Mutations in a minibinder against Streptomyces serine/arginine repetitive matrix protein 1

A phenylalanine on a loop, beside a sheet of largely hydrophobic strands, marks this site on the target, serine/arginine repetitive matrix protein 1 from Streptomyces. All structures and binding outcomes here are computed predictions, not laboratory measurements.

Target sequence: MATTDRFRDAVDNRDLAALEDLFTEDIHLYSPVKFTPFEGKQMVLGLFGVLFRTFEDFRYIGDLSGTAQTSGDGTSAPSTILLFRAKAGGKEIHGIDLLHFDDDGRIKEFTVMVRPQSAVHALGEAVLAGLVSAGLAPAPTGR

Starting binder: MSKEDLKLIRGIMLDYMDIQAEEPHKAHFFADGDEKKELEEAYRRFKRKMRGLLRQVEELIRQ

The binder has 63 residues and two helices. Helix 1 lays L8, I9, I12, M13 and Y16 across the target's strands, while helix 2 reaches target S71 and E109 through K49. Both helices meet the loop phenylalanine, target F35. Residues belong to the binder unless labelled as the target's, and each mutant is made from the running best.

(1) The R48→Y mutant is predicted to perform far worse against the target than the starting binder. R48, on helix 2, only grazes target Q69, yet with tyrosine there the binder cannot be placed reliably. So marginal a contact does not explain the loss.

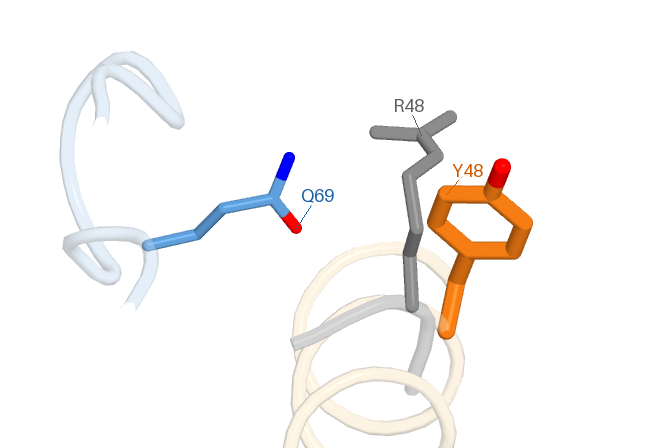
R48→Y near target Q69, with the old side chain gray, the new one orange and the target's residue blue. Throughout, dashed lines are the polar contacts of just the one model drawn; only those that persist from model to model count as bonds in the text.

(2) If K7→I, G11→E and A27→E are introduced into helix 1, binding is expected to improve. Positions 7 and 27 make no stable contact before or after, and position 11 only brushes target R115. Glutamate may stabilize the helix better than glycine, or complement the nearby arginine, but the contacts do not account for the gain and no single mutation can be credited. All three are carried forward.

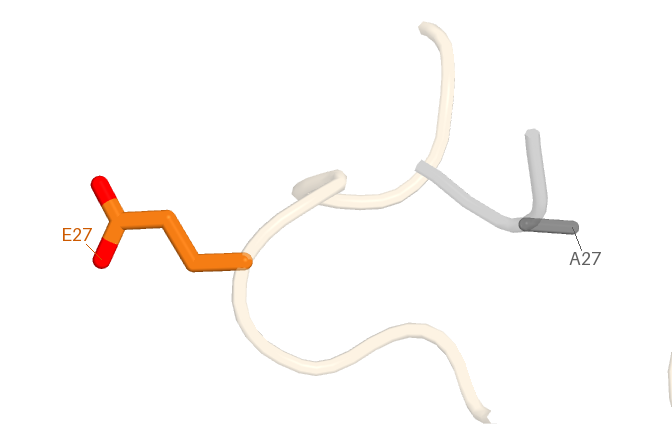
A27→E, with the old binder overlaid on the new pose and no target residue near enough to draw.

(3) For predicted binding, D15→Q is beneficial. On helix 1, D15 forms a salt bridge with target R115. Glutamine gives this up but hydrogen-bonds to the backbone of target V114 and Q117 and lies against target R115 and Q117, while I19 loses contact with target V120. The longer side chain probably reaches this segment more comfortably. Q15 is kept.

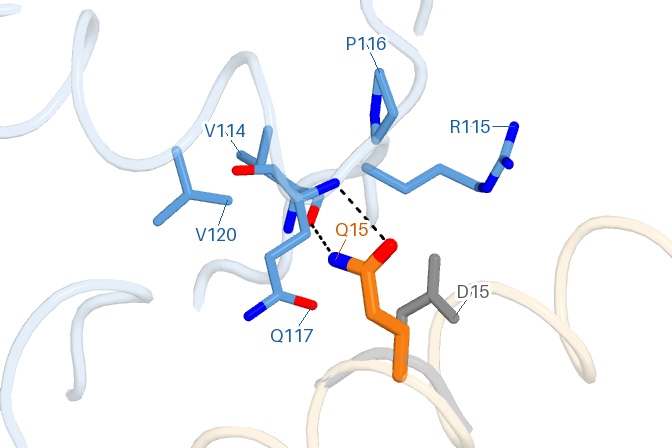
D15→Q with target V114, R115, P116, Q117 and V120.

(4) The mutant combining D5→M, I12→E and Q15→F is modelled to fare far worse than the running best, with no dependable placement. D5 had rested on target L83, and I12 had nestled among target H94, G95, I96, M113 and R115. Burying a carboxylate there is probably costly, and phenylalanine cannot make Q15's side-chain hydrogen bonds, but these effects cannot be separated.

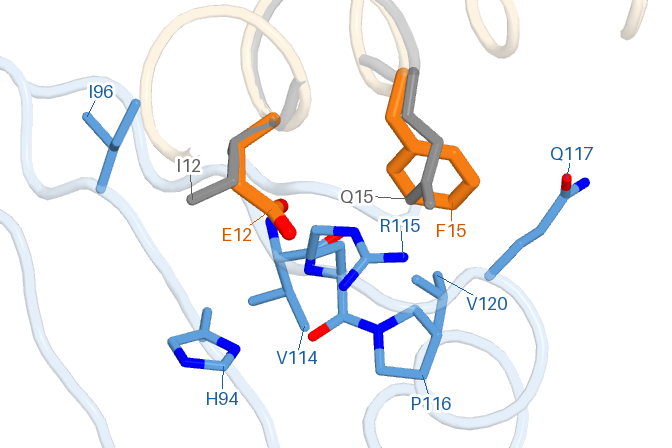
I12→E and Q15→F overlaid on the earlier pose, with target H94, I96, V114, R115 and Q117.

(5) With Q20→D in helix 1, binding is expected to weaken sharply. Q20 lies against target F35, whereas aspartate hardly reaches it. A shorter, negatively charged side chain is presumably a poor neighbour for an aromatic ring.

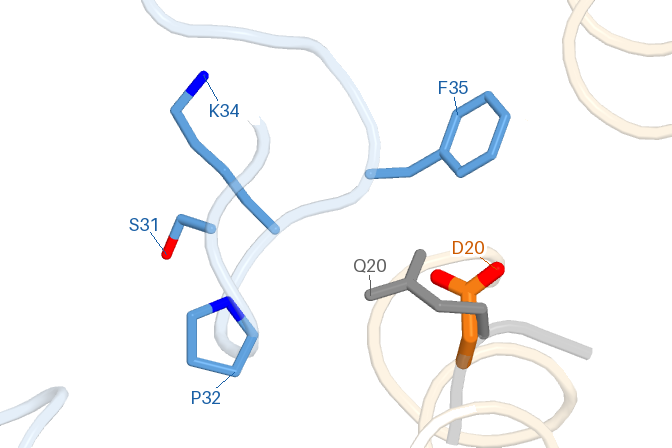
Q20→D with target S31, P32, K34 and F35.

(6) Together, L6→A, L8→K and E27→D are very harmful to predicted binding, leaving no well-defined complex. In the running best, L6 skims target L64, L8 contacts target L83 and H94, and E27 now hydrogen-bonds to the backbone of target F35 and T36. A charge replacing L8's hydrophobic contact or a shorter reach at position 27 could each contribute.

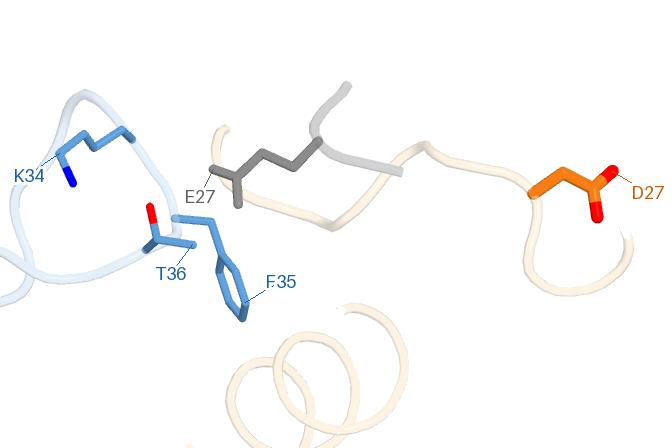
E27→D overlaid on the earlier pose, with target K34, F35 and T36.

(7) Against the target, the R45→E mutant is predicted to perform worse than the running best. From helix 2, R45 hydrogen-bonds to the backbone of target S71 and G72 and lies beside target D73. Glutamate retains only a glancing contact with target G72, probably because it cannot donate those bonds and is repelled by the aspartate. Neighbouring R48 and K49 also lose contacts, although I19 and Q20 gain some.

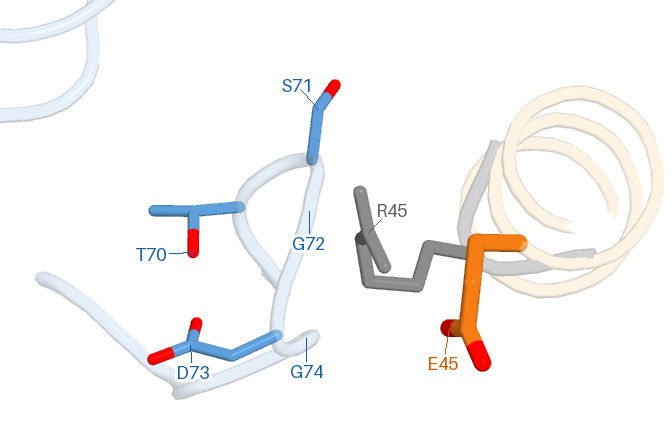
R45→E with target T70, S71, G72, D73 and G74.

(8) If Y16→W, L39→W and L60→I are introduced, computed binding weakens greatly and the binder's position becomes uncertain. Y16 had fitted against target P32, T111 and M113; on helix 2, L39 had lightly touched target F35 and T36, and L60 had met target L64. Either tryptophan might crowd the interface, though neither is tested alone.

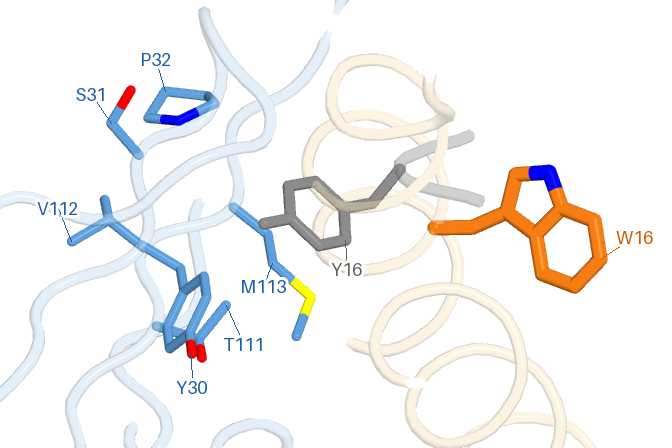
Y16→W overlaid on the earlier pose, with target Y30, S31, P32, T111 and M113.

(9) For modelled binding, the combination of M13→R, Q20→M and F46→L is severely damaging, and no credible arrangement emerges. M13 had contacted target M113, while Q20 and F46 had flanked target F35. A charge facing the hydrophobic sheet is a plausible cause, as is altered packing around the ring.

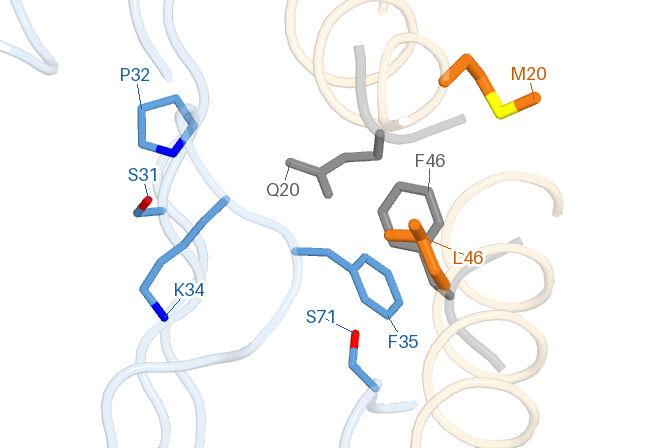
Q20→M and F46→L overlaid on the earlier pose, with target S31, P32, K34, F35 and S71.

(10) The I19→M mutant is predicted to perform on par with the running best. I19, on helix 1, touches target Q117, and methionine keeps that contact while adding target V120. Either hydrophobic side chain appears adequate here, and I19 stays.

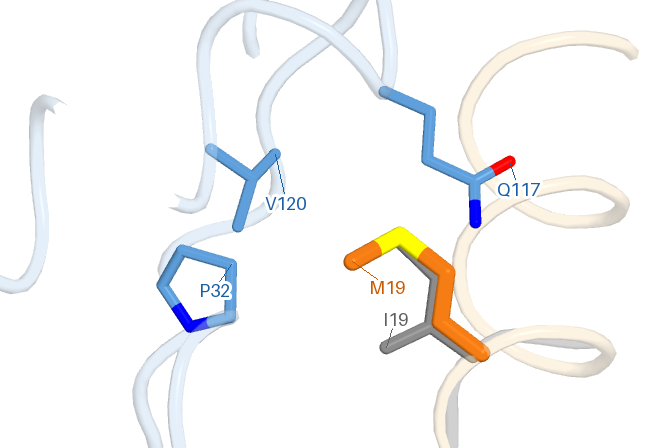
I19→M with target P32, Q117 and V120.

(11) If A42→W is introduced into helix 2, binding is expected to become much weaker. Alanine sits against target F35. Tryptophan instead contacts target Y30 and S71 and hydrogen-bonds to the tyrosine, while Q15 loses target Q117 and Q20 loses target F35. The bulky ring seems to gain its own contacts at the price of unseating helix 1.

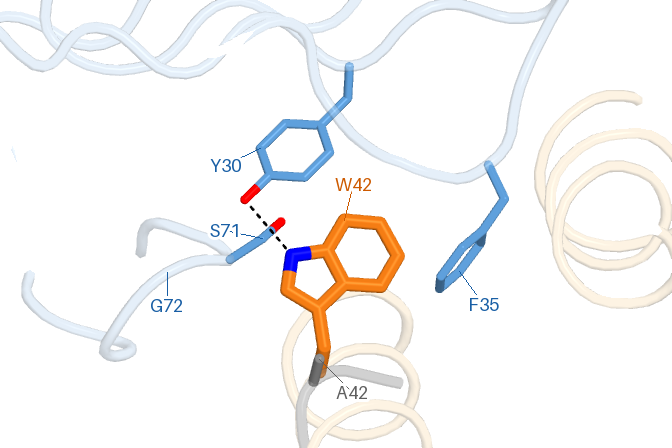
A42→W with target Y30, F35, S71 and G72.

(12) For predicted binding, P24→Y is highly beneficial. Both residues contact target F35 from helix 1, but with tyrosine present Y16 also meets target S31, and Q20 hydrogen-bonds to the backbone of target K34. Tyrosine may offer the phenylalanine a broader, aromatic partner, and removing proline may let the helix settle against the loop. Y24 joins the running best.

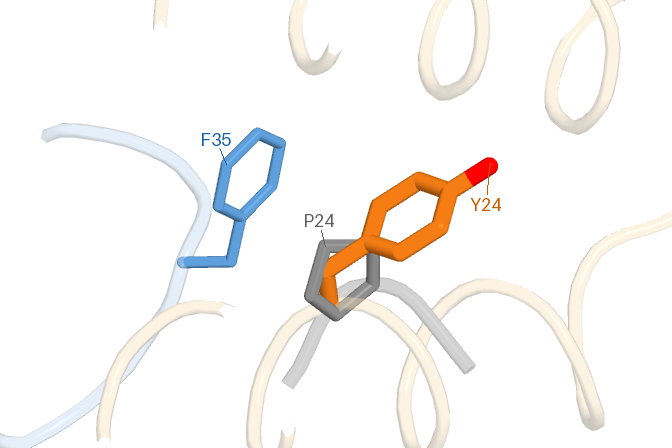
P24→Y with target F35.

(13) The I12→S mutant is modelled to do worse than the running best. Serine keeps contact with target I96 and R115 but loses target H94, G95 and M113. Other contacts rearrange, with L8 leaving target L83 and Q15 leaving target R115. A small polar side chain probably underfills the patch that isoleucine covers.

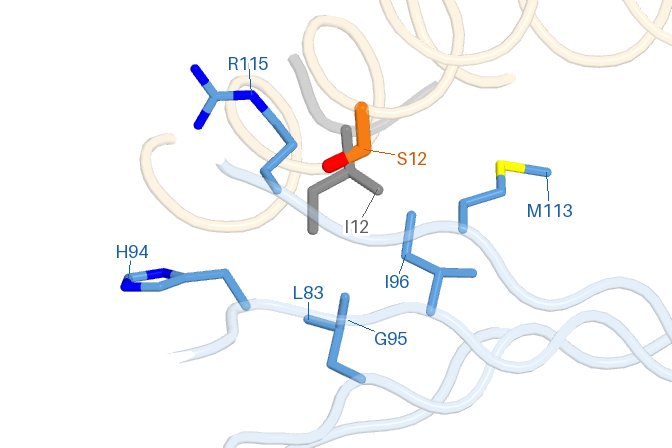
I12→S with target L83, H94, G95, I96, M113 and R115.

(14) With E27→D, F46→I and K49→R, binding is expected to weaken. Aspartate loses E27's hydrogen bonds to target F35 and T36. I46 still meets target F35 and adds target Y30, while R49 preserves the salt bridge to target E109 and the hydrogen bonds to target S71 and T111. The shortened acid shows the clearest loss of contacts, but its share of the outcome is not isolated.

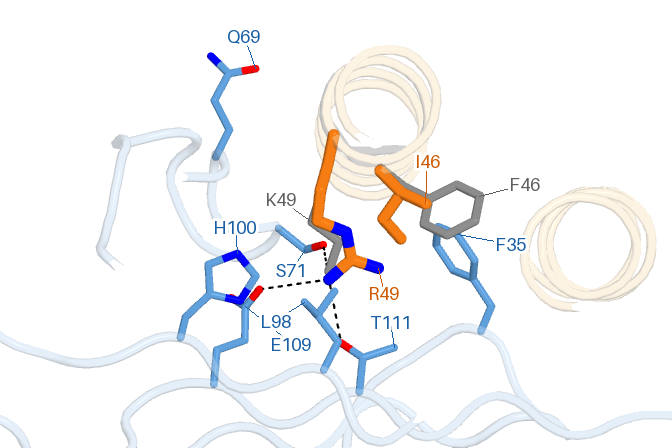
K49→R and F46→I with target F35, Q69, S71, L98, E109 and T111.

(15) Jointly, D5→Y, L39→Y and Y43→I are strongly detrimental to computed binding, and the binder finds no convincing position. D5 had contacted target L83, and both L39 and Y43 had bordered target F35. Reshaping the pocket around that ring may be responsible, although added bulk at position 5 could also matter.

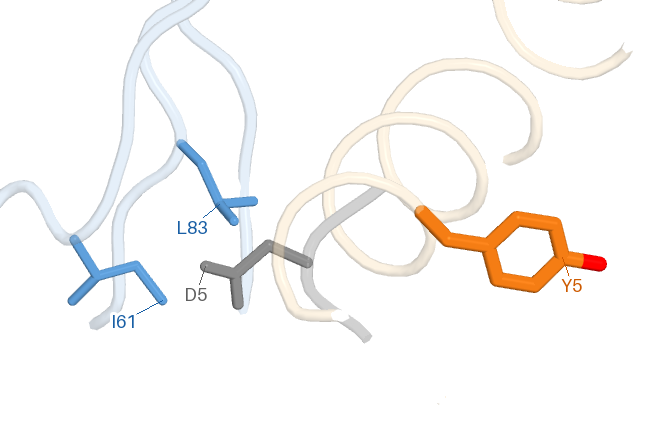
D5→Y overlaid on the earlier pose, with target I61 and L83.

(16) The E22→D mutant is predicted to roughly match the running best. E22, on helix 1, only just reaches target Q117, and aspartate makes no lasting contact, so there is apparently little to lose. E22 is retained.

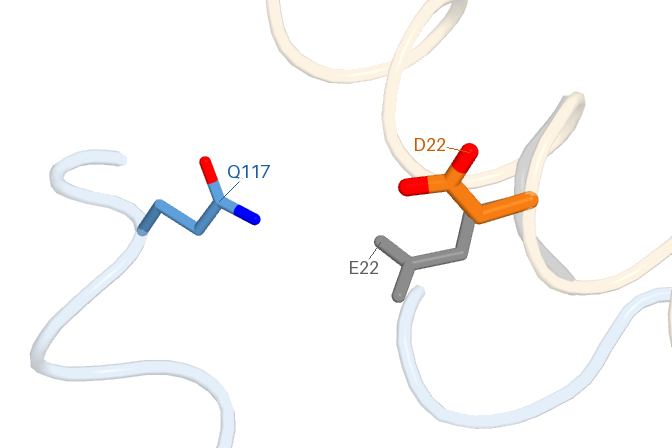
E22→D with target Q117.

(17) If M13→I, E23→N and E27→A are introduced into helix 1, predicted binding falls steeply, with no trustworthy model of the complex. M13 had rested on target I96, and E23 on target K34 and F35. Alanine cannot supply E27's hydrogen bonds to that loop, asparagine shortens the reach at position 23, and branched isoleucine may fit the sheet differently. Any of these could contribute.

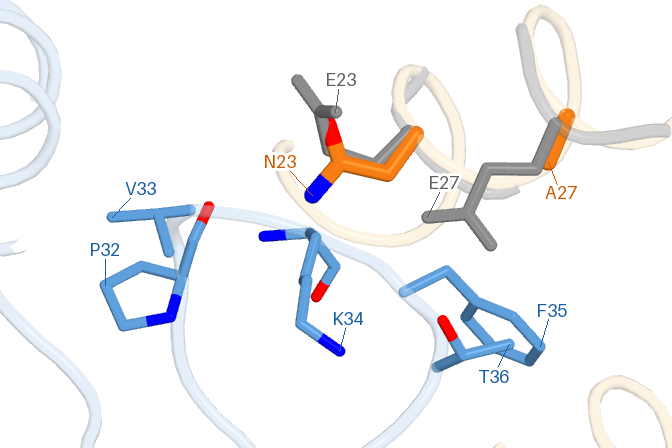
E27→A and E23→N overlaid on the earlier pose, with target P32, V33, K34, F35 and T36.

(18) For modelled binding, Q15→E is essentially inconsequential. Glutamate exchanges the backbone hydrogen bond to target V114, and contacts with target P116 and Q117, for a salt bridge with target R115. Since glutamate matches glutamine whereas aspartate fell short in an earlier background, length seems to matter more than charge here. Q15 remains.

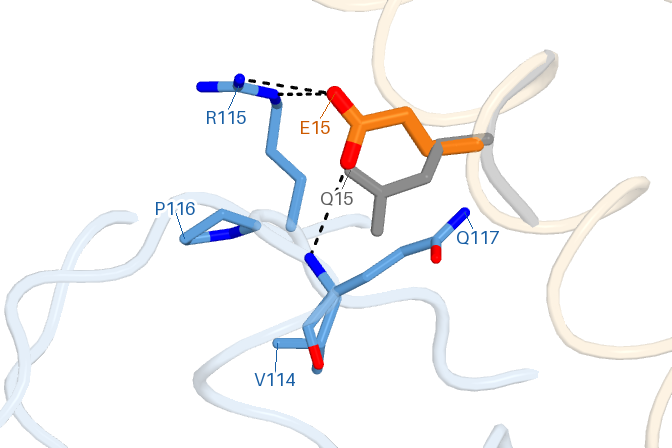
Q15→E with target V114, R115, P116 and Q117.

The best design overall is mutant 12, which carries K7→I, G11→E, D15→Q, P24→Y and A27→E. It is predicted to bind far better than the starting binder, and its interface is modelled with confidence.

Final binder: MSKEDLILIREIMLQYMDIQAEEYHKEHFFADGDEKKELEEAYRRFKRKMRGLLRQVEELIRQ

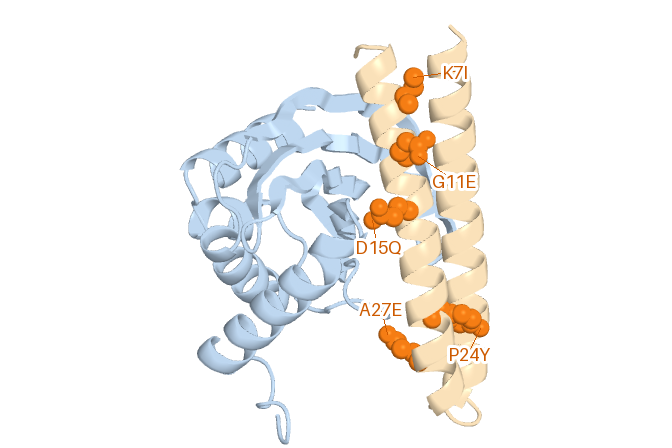
The whole final complex, with the target pale blue, the binder pale orange and side chains that differ from the start as orange spheres.

The predictions favor a binder that encloses target F35 between both helices. Tyrosine at position 24, glutamine at 20 and a small residue at 42 are each supported by single mutations, while E23, L39, Y43 and F46 complete the enclosure but are changed only in combinations. On the target's sheet, the favored surface is hydrophobic, with isoleucine at 12 flanked by L8, I9, M13 and Y16.

Around this core, the models prefer polar side chains with enough reach: glutamine or glutamate at 15 beside target R115, arginine at 45 for the backbone of target S71 and G72, and probably glutamate at 27 for target F35 and T36. K49 supplies a salt bridge to target E109, and positions 19 and 22 tolerate the conservative mutations tried. The predictions argue against aspartate at 20, glutamate at 45, serine at 12, tryptophan at 42 and tyrosine at 48, and less directly against charges at 8, 12 and 13 on the hydrophobic face.